# Shaping a minibinder for a hemerythrin domain protein

The target is a hemerythrin domain-containing protein from a Cyclobacteriaceae bacterium: MIDLKKINSNDPLKRMVEKDTGTDELSPMDPPEAYDLPISDAIPYGEMDPVLQKLIDEHEKIKGELDVFEKSLIAFKANGWKADAEIDKNFSKFFSFMDDQLVKHQLKEEKVLFPLLQQRLLEKKEHSTGSFPKSAIDMLEDDHLKISQHMTLMFNFNALAARLPDVPSRAITFDVATEQGFALIELLKLHIFREENIIFPKANQYITKDEFGAMQKQFDLYALY

The starting binder has 63 residues: SEEREEFLEYFEKALEEMREDPPDFFKDDPPFGDPKFDRFRIRFDDFDDFEDFFYDKIEERLR

Predicted complex (target, then binder):
Amino acid sequence: MIDLKKINSNDPLKRMVEKDTGTDELSPMDPPEAYDLPISDAIPYGEMDPVLQKLIDEHEKIKGELDVFEKSLIAFKANGWKADAEIDKNFSKFFSFMDDQLVKHQLKEEKVLFPLLQQRLLEKKEHSTGSFPKSAIDMLEDDHLKISQHMTLMFNFNALAARLPDVPSRAITFDVATEQGFALIELLKLHIFREENIIFPKANQYITKDEFGAMQKQFDLYALY
Amino acid sequence: SEEREEFLEYFEKALEEMREDPPDFFKDDPPFGDPKFDRFRIRFDDFDDFEDFFYDKIEERLR
């Protein structure tokens, strides 16, 4: 059993900052609003650098896929968890999209955009207090881990349900899987909102045109996956 | 209740089967049996935590 407390407390990526912040700082286990994130001015899509516009365009596709997936989850629950060819097709499409397009999107953020933006946020004092400061980037990377965890739980509970011999046992297990699916949708939508309305405006302000140009070349490398 | 115990026996058996053959337990059932989705499969070392989480969720529903 994946223990959500254990996962958040003992991140497989070994987030050292979380282990050192226990006395004077908010924990990553705290709700997102518990971080004292600066309010940034919203900026229009057309004023953002093309690198940020590309990420926003990808978010629009992700949100579209989430909407289709959500409708399929609702339909599955409403029909009593009965096998349905259209629902199965939509689930397969969603998992394929998440395994390929979402992973590439997140890699561009984690390997290219976030390291520089993290540095700039720390330089600008936009971080938590304490011995090991945390920024909004740490929260967003934690969201990426939680998204992966919801995907794993949802996938494996659906797989477990198919091994059960009777309708009531399958229904209970499918309900657990569907709960993870709704949690994923809510988290990913909130995550996208934070990126577009809080973090990308700061990236546009703190990162130079030449630096974005270099990022574009790096993004092209991830397109080769 | 006797129904509760029957459900728990089904869950225990299914979880053990899943632990013993996690890559291919739905060999022809896309997407959940498709090897291309290996990224989403629970790892063997994490299976006890997966099982505990599942039983916590089931206990809430069986009340």

The site is largely helical. The binder's first two helices lie near target Leu160, Arg163 and Leu164, its long loop crosses target Phe95 and Phe155, and its third helix covers target Phe157, Ile172 and Val176. All structures and binding changes here are computed, not measured in the lab.

Each candidate makes replacements in the reference, the best design so far.

## The first helix and its neighbors

What does A14E do in the first helix?

Result: Predicted binding is weaker. Binder Ala14 rests against target Leu164, whereas the candidate cannot be placed reliably. A larger, charged side chain probably suits this nonpolar spot poorly.

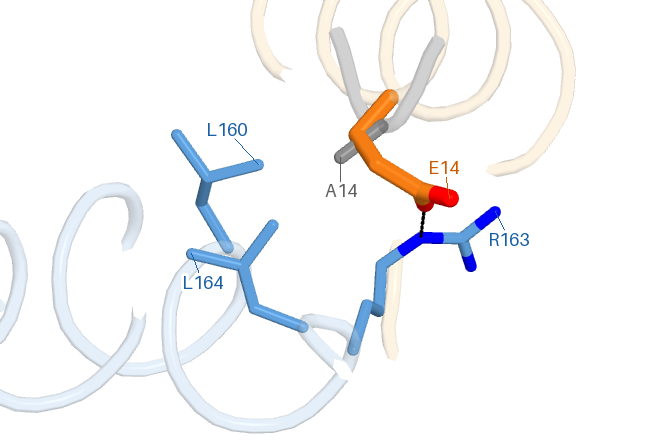
A14E beside target Leu160, Arg163 and Leu164, with the old side chain gray, the new one orange and target residues blue. The close-ups each come from a single predicted structure, whose polar contacts are dashed; only those that persist from model to model count as bonds in the text.

How do Y10N and E17K fare alongside F50L in the third helix?

Result: Predicted affinity falls. The binder shifts, Asn10 loses the tyrosine's contact with target Asp166, and Leu50 leaves target Asn156 and Phe157. Binder Lys17 gives up a salt bridge to target Arg163 and may repel it.

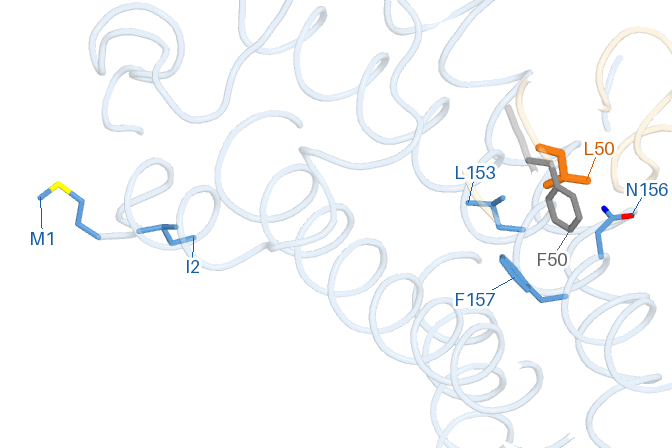
F50L near target Leu153, Asn156 and Phe157.

What about E6R, a charge reversal early in the first helix?

Result: Predicted binding is improved, and E6R joins the reference. Neither side chain contacts the target steadily. A backbone hydrogen bond to target Arg163 passes from binder Phe25 to Asp21, but the contacts offer no clear explanation.

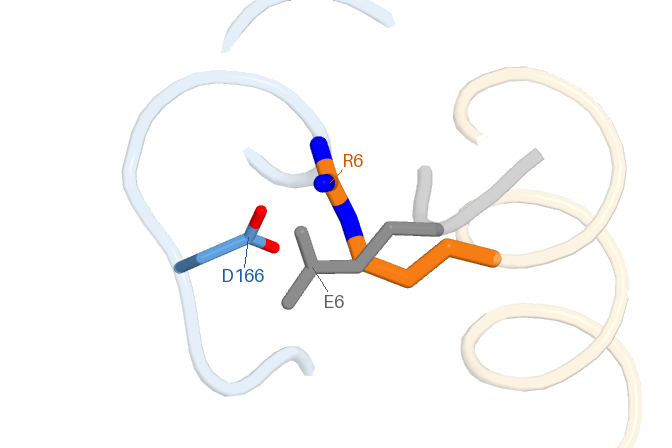
E6R with target Asp166.

What happens with F50R, K57A and E60Q in the third helix?

Result: Predicted binding is much weaker. In a shifted pose, binder Arg50 loses the ring's packing against target Leu153, Asn156 and Phe157, a mostly nonpolar patch that probably disfavors charge. Binder position 57 trades target Val176 for Phe157, while position 60 stays unengaged.

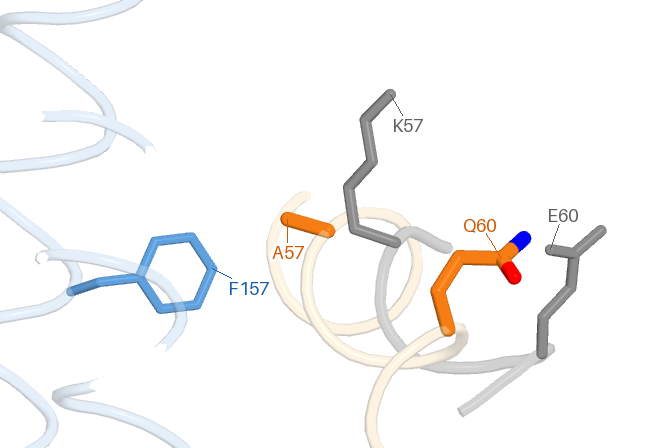
K57A and E60Q with target Phe157, the old binder overlaid on the new pose.

## The long loop and flanking helices

Suppose F7V in the first helix accompanies P31L and F32L in the loop?

Result: Predicted affinity rises sharply, and all three are carried forward with E6R. In the previous reference, neither loop residue has a steady contact. Now the binder shifts, with its Leu31 against target Phe91, Ser92 and Phe95, and its Leu32 against target Phe95, Phe155, Asn158 and Ala159. Binder position 7 moves from target Pro168 and Ile172 to Ser169. The leucines plausibly fit this aromatic surface well, though the gain belongs to the trio.

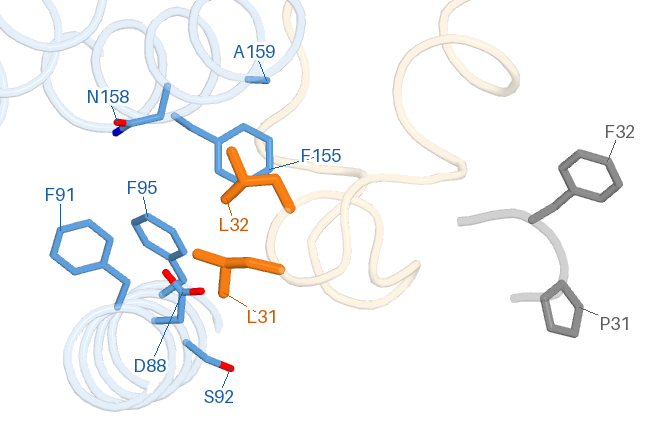
P31L and F32L near target Phe91, Phe95 and Phe155, the old binder overlaid on the new pose.

How does the loop take D34F, K36E and R43K?

Result: This candidate is less likely to bind, by the model. The pose changes and binder position 36 loses its hydrogen bond to target Ser96. The new Phe34 and Lys43 only graze target Ser92 and Ser9, probably adding little.

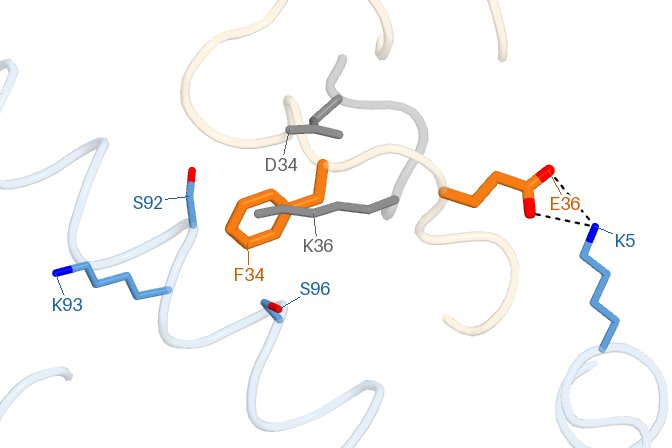
D34F and K36E near target Ser92, Lys93 and Ser96.

What if D34F comes with Y10N and F50L instead?

Result: Predicted binding is greatly reduced. Binder Phe34 reaches target Phe91, Phe95 and Phe155, and binder Asn10 hydrogen bonds to target Asp166. However, binder Leu50 keeps only target Asn156, and the shifted binder loses contacts at its Phe25. New contacts can come at the expense of old ones.

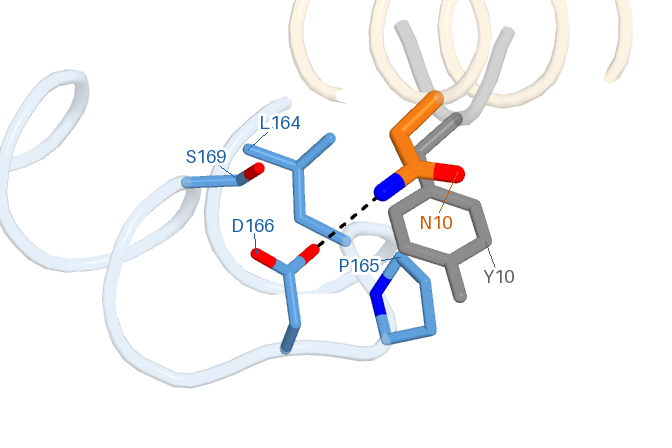
Y10N beside target Pro165 and Asp166.

And D34F alone?

Result: Predicted affinity falls steeply. Neither side chain has a steady target partner, and binder Leu32 loses target Asn158, which hardly explains so large a drop. Perhaps aspartate helps set the loop's shape.

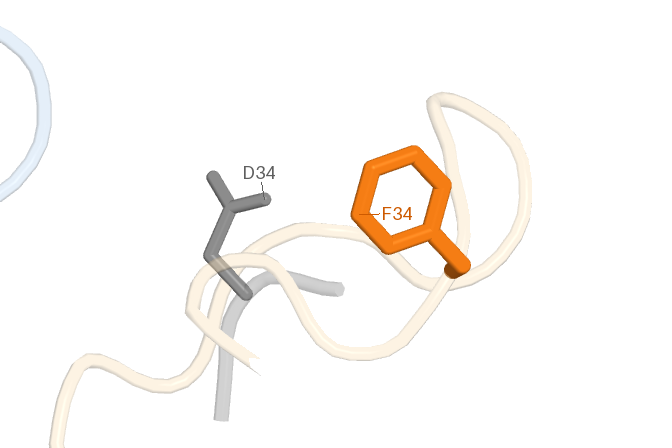
D34F, with the old binder overlaid on the new pose.

What follows from L31F and R41A in the loop, plus D49E in the third helix?

Result: The combination is expected to reduce affinity substantially. As the binder moves, its position 31 leaves target Phe91, Ser92 and Phe95, and position 49 leaves target Asp11 and Pro12. Binder position 41 remains marginal. A rigid ring may not fit where leucine does, though that replacement is not isolated.

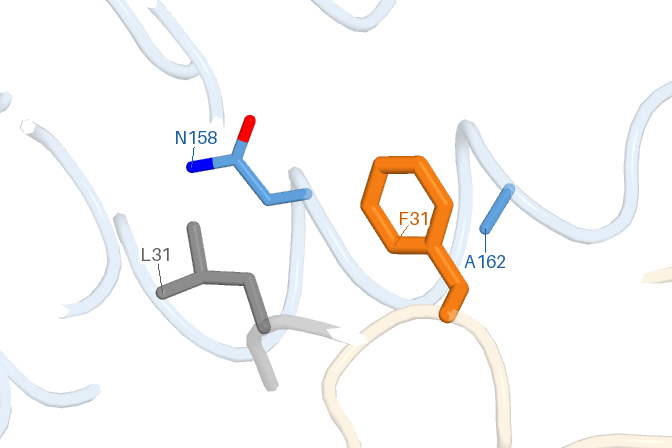
L31F with target Asn158 and Ala162, the old binder overlaid on the new pose.

Does shortening a loop side chain with L32A matter?

Result: Predicted binding is reduced. Alanine keeps none of the leucine's contacts with target Phe95, Phe155, Asn158 and Ala159, and binder Leu31 loses target Phe91. A methyl group seems too short to reach this surface.

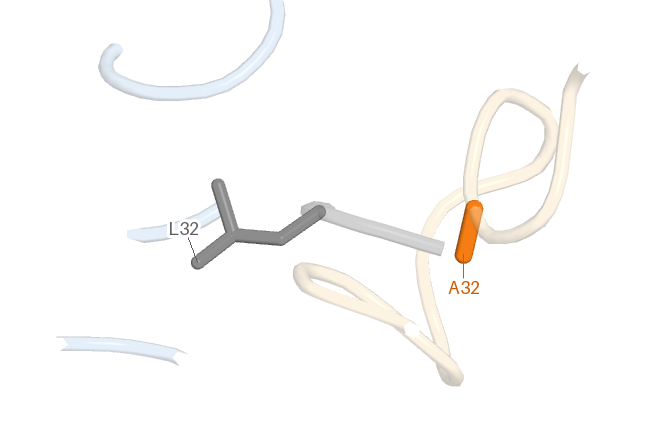
L32A, with the old binder overlaid on the new pose.

## The aromatic contacts and their rim

What does F50L do by itself?

Result: Predicted binding is essentially unchanged, so the reference keeps Phe50. The ring touches target Leu13, Leu153, Asn156 and Phe157, while leucine retains only Phe157. Binder Phe11 moves onto target Phe157 and Leu160, possibly compensating.

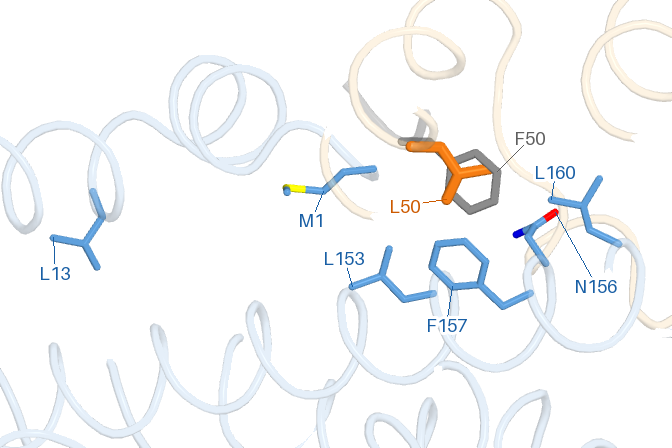
F50L among target Leu13, Leu153, Asn156 and Phe157.

What about F37Y, which adds a hydroxyl to a loop ring?

Result: The candidate is far less likely to bind, by the model. Binder Phe37 lies against target Phe95, Ser96 and Phe155, but tyrosine finds no steady contact in the altered pose. Why a hydroxyl should cause this is unclear.

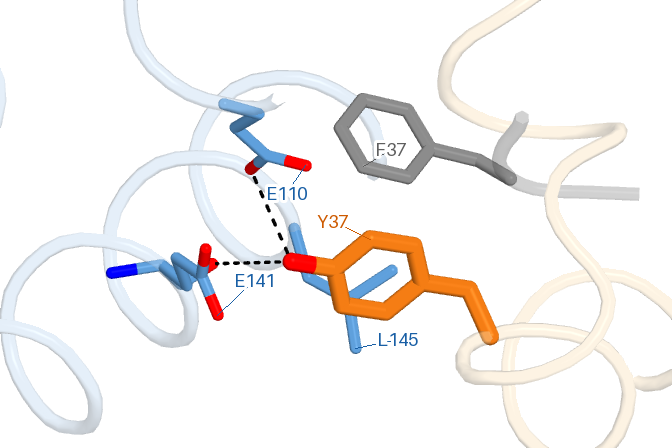
F37Y with target Glu110, Glu141 and Leu145, the old binder overlaid on the new pose.

How does F37Y fare with Y10N and the third-helix replacement D56E?

Result: Predicted affinity holds about level, and the reference stands. Here binder Tyr37 keeps the phenylalanine's contacts, adds target Asp99 and hydrogen bonds to the backbone of target Ser96. Binder Asn10 hydrogen bonds to target Asp166, while position 56 loses target Ile7. Tyrosine can apparently fit, depending on the rest of the sequence.

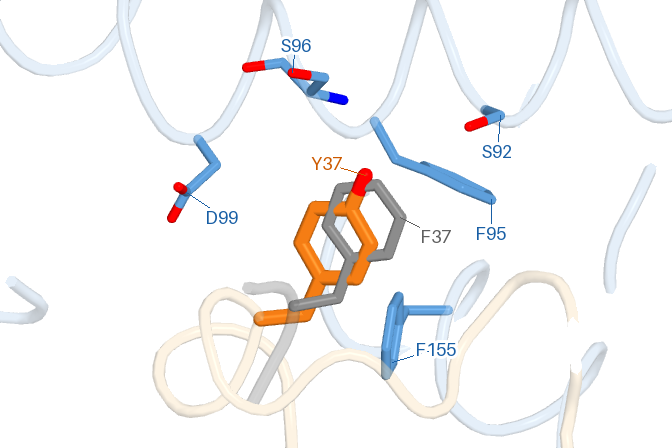
F37Y among target Phe95, Ser96, Asp99 and Phe155.

What comes of combining E17K, R41W and F50L?

Result: Predicted binding is far weaker. Binder Trp41 gains packing against target Phe155 and Ala159, but the pose shifts, binder Leu50 holds only target Phe157, and the salt bridge to target Arg163 disappears. Both candidates with E17K lose ground, suggesting that an acid suits this position, without proving it.

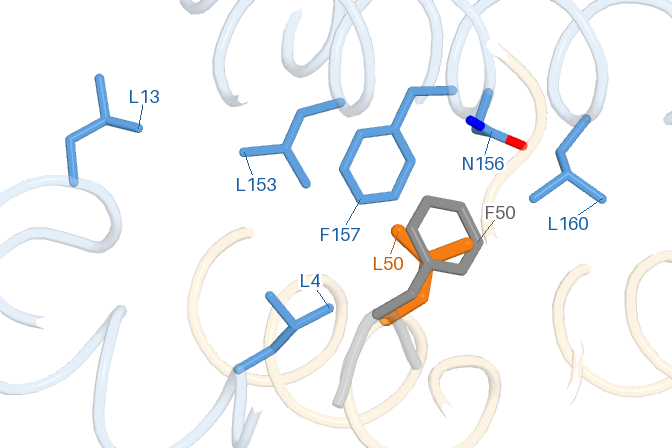
F50L near target Leu153, Phe157 and Leu160.

Does lengthening a loop acid with D28E make a difference?

Result: Predicted binding stays about the same, and the reference keeps Asp28. Neither acid engages the target steadily, and the charge is preserved, so probably little is disturbed.

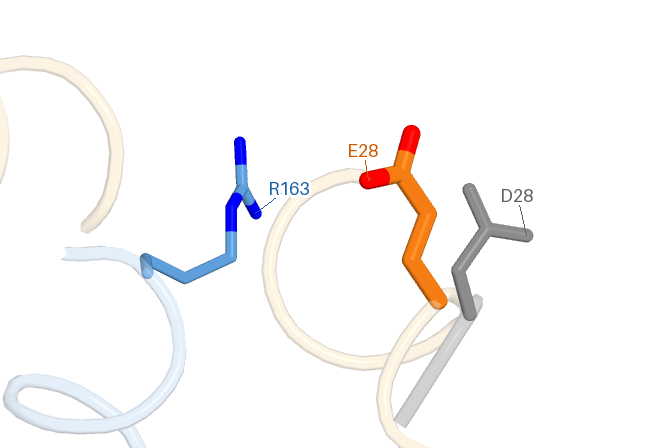
D28E with target Arg163.

What happens with L15P in the first helix, F40I in the loop and K57I in the third helix?

Result: Predicted affinity drops greatly, and no reliable pose emerges. In the reference, binder Leu15 touches target Leu160, binder Phe40 nestles among target Phe95, Met98, Met151 and Phe155, and binder Lys57 pairs with target Glu179. Proline may disrupt the helix, while the isoleucines remove a ring and a charge. Any of these could contribute.

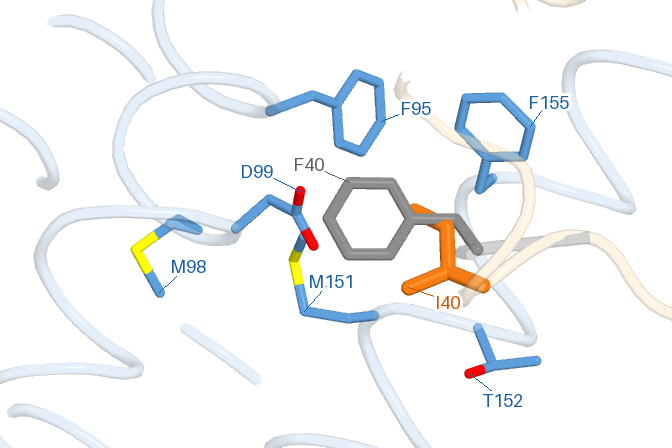
F40I among target Phe95, Met98, Met151 and Phe155.

How about F37G in the loop, with K57M and I58V in the third helix?

Result: Predicted binding is weaker. The binder shifts, and its Gly37 merely brushes target Asp99, losing the ring's packing. Binder Met57 touches target Phe157 and Val176 but cannot form the salt bridge to Glu179. Binder Val58 keeps target Ile172 and adds Val176. The added nonpolar contacts apparently do not offset the losses.

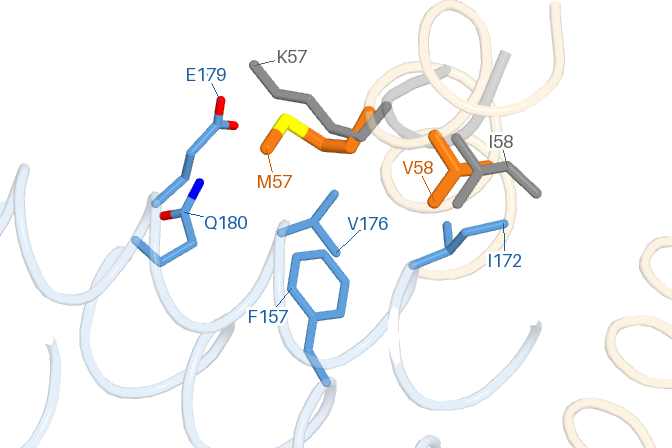
K57M and I58V near target Phe157, Ile172, Val176 and Glu179.

## The whole interface

The best design carries E6R, F7V, P31L and F32L: SEERERVLEYFEKALEEMREDPPDFFKDDPLLGDPKFDRFRIRFDDFDDFEDFFYDKIEERLR

Its predicted binding is much stronger than the starting binder's, and its interface is modelled with confidence.

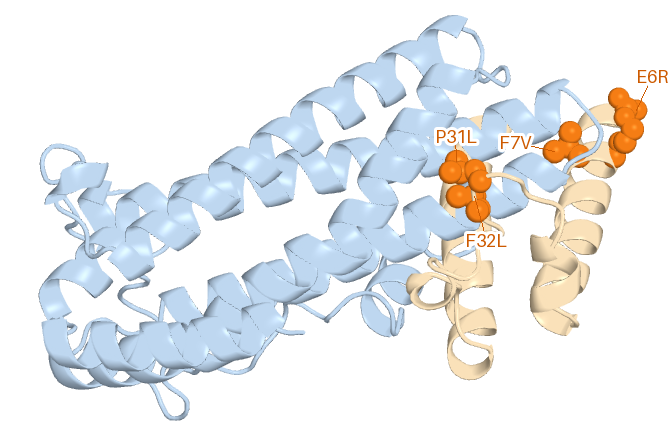
The final complex, with the target pale blue, the binder pale orange and side chains that differ from the start as orange spheres.

The predictions favor a hydrophobic binder loop over target Phe91, Phe95 and Phe155, with leucines at 31 and 32 and phenylalanines at 37 and 40. Tyrosine at 37 is tolerated in only one of its two settings. On the binder's helices, they favor small Ala14 and nonpolar side chains facing target Phe157 and Leu160, with either phenylalanine or leucine at 50. Binder Arg6 is favored too, for no evident structural reason.

Around this core, the preferred design pairs binder Glu17 with target Arg163, binder Arg39 with target Asp99, and binder Lys57 and Arg61 with target Glu179, although no candidate tests these salt bridges singly.

In the binder, the predictions argue most directly against glutamate at 14, alanine at 32 and phenylalanine at 34. From combinations alone, they also caution against proline at 15, lysine at 17, phenylalanine at 31, losing the ring at 37 or 40, and arginine at 50.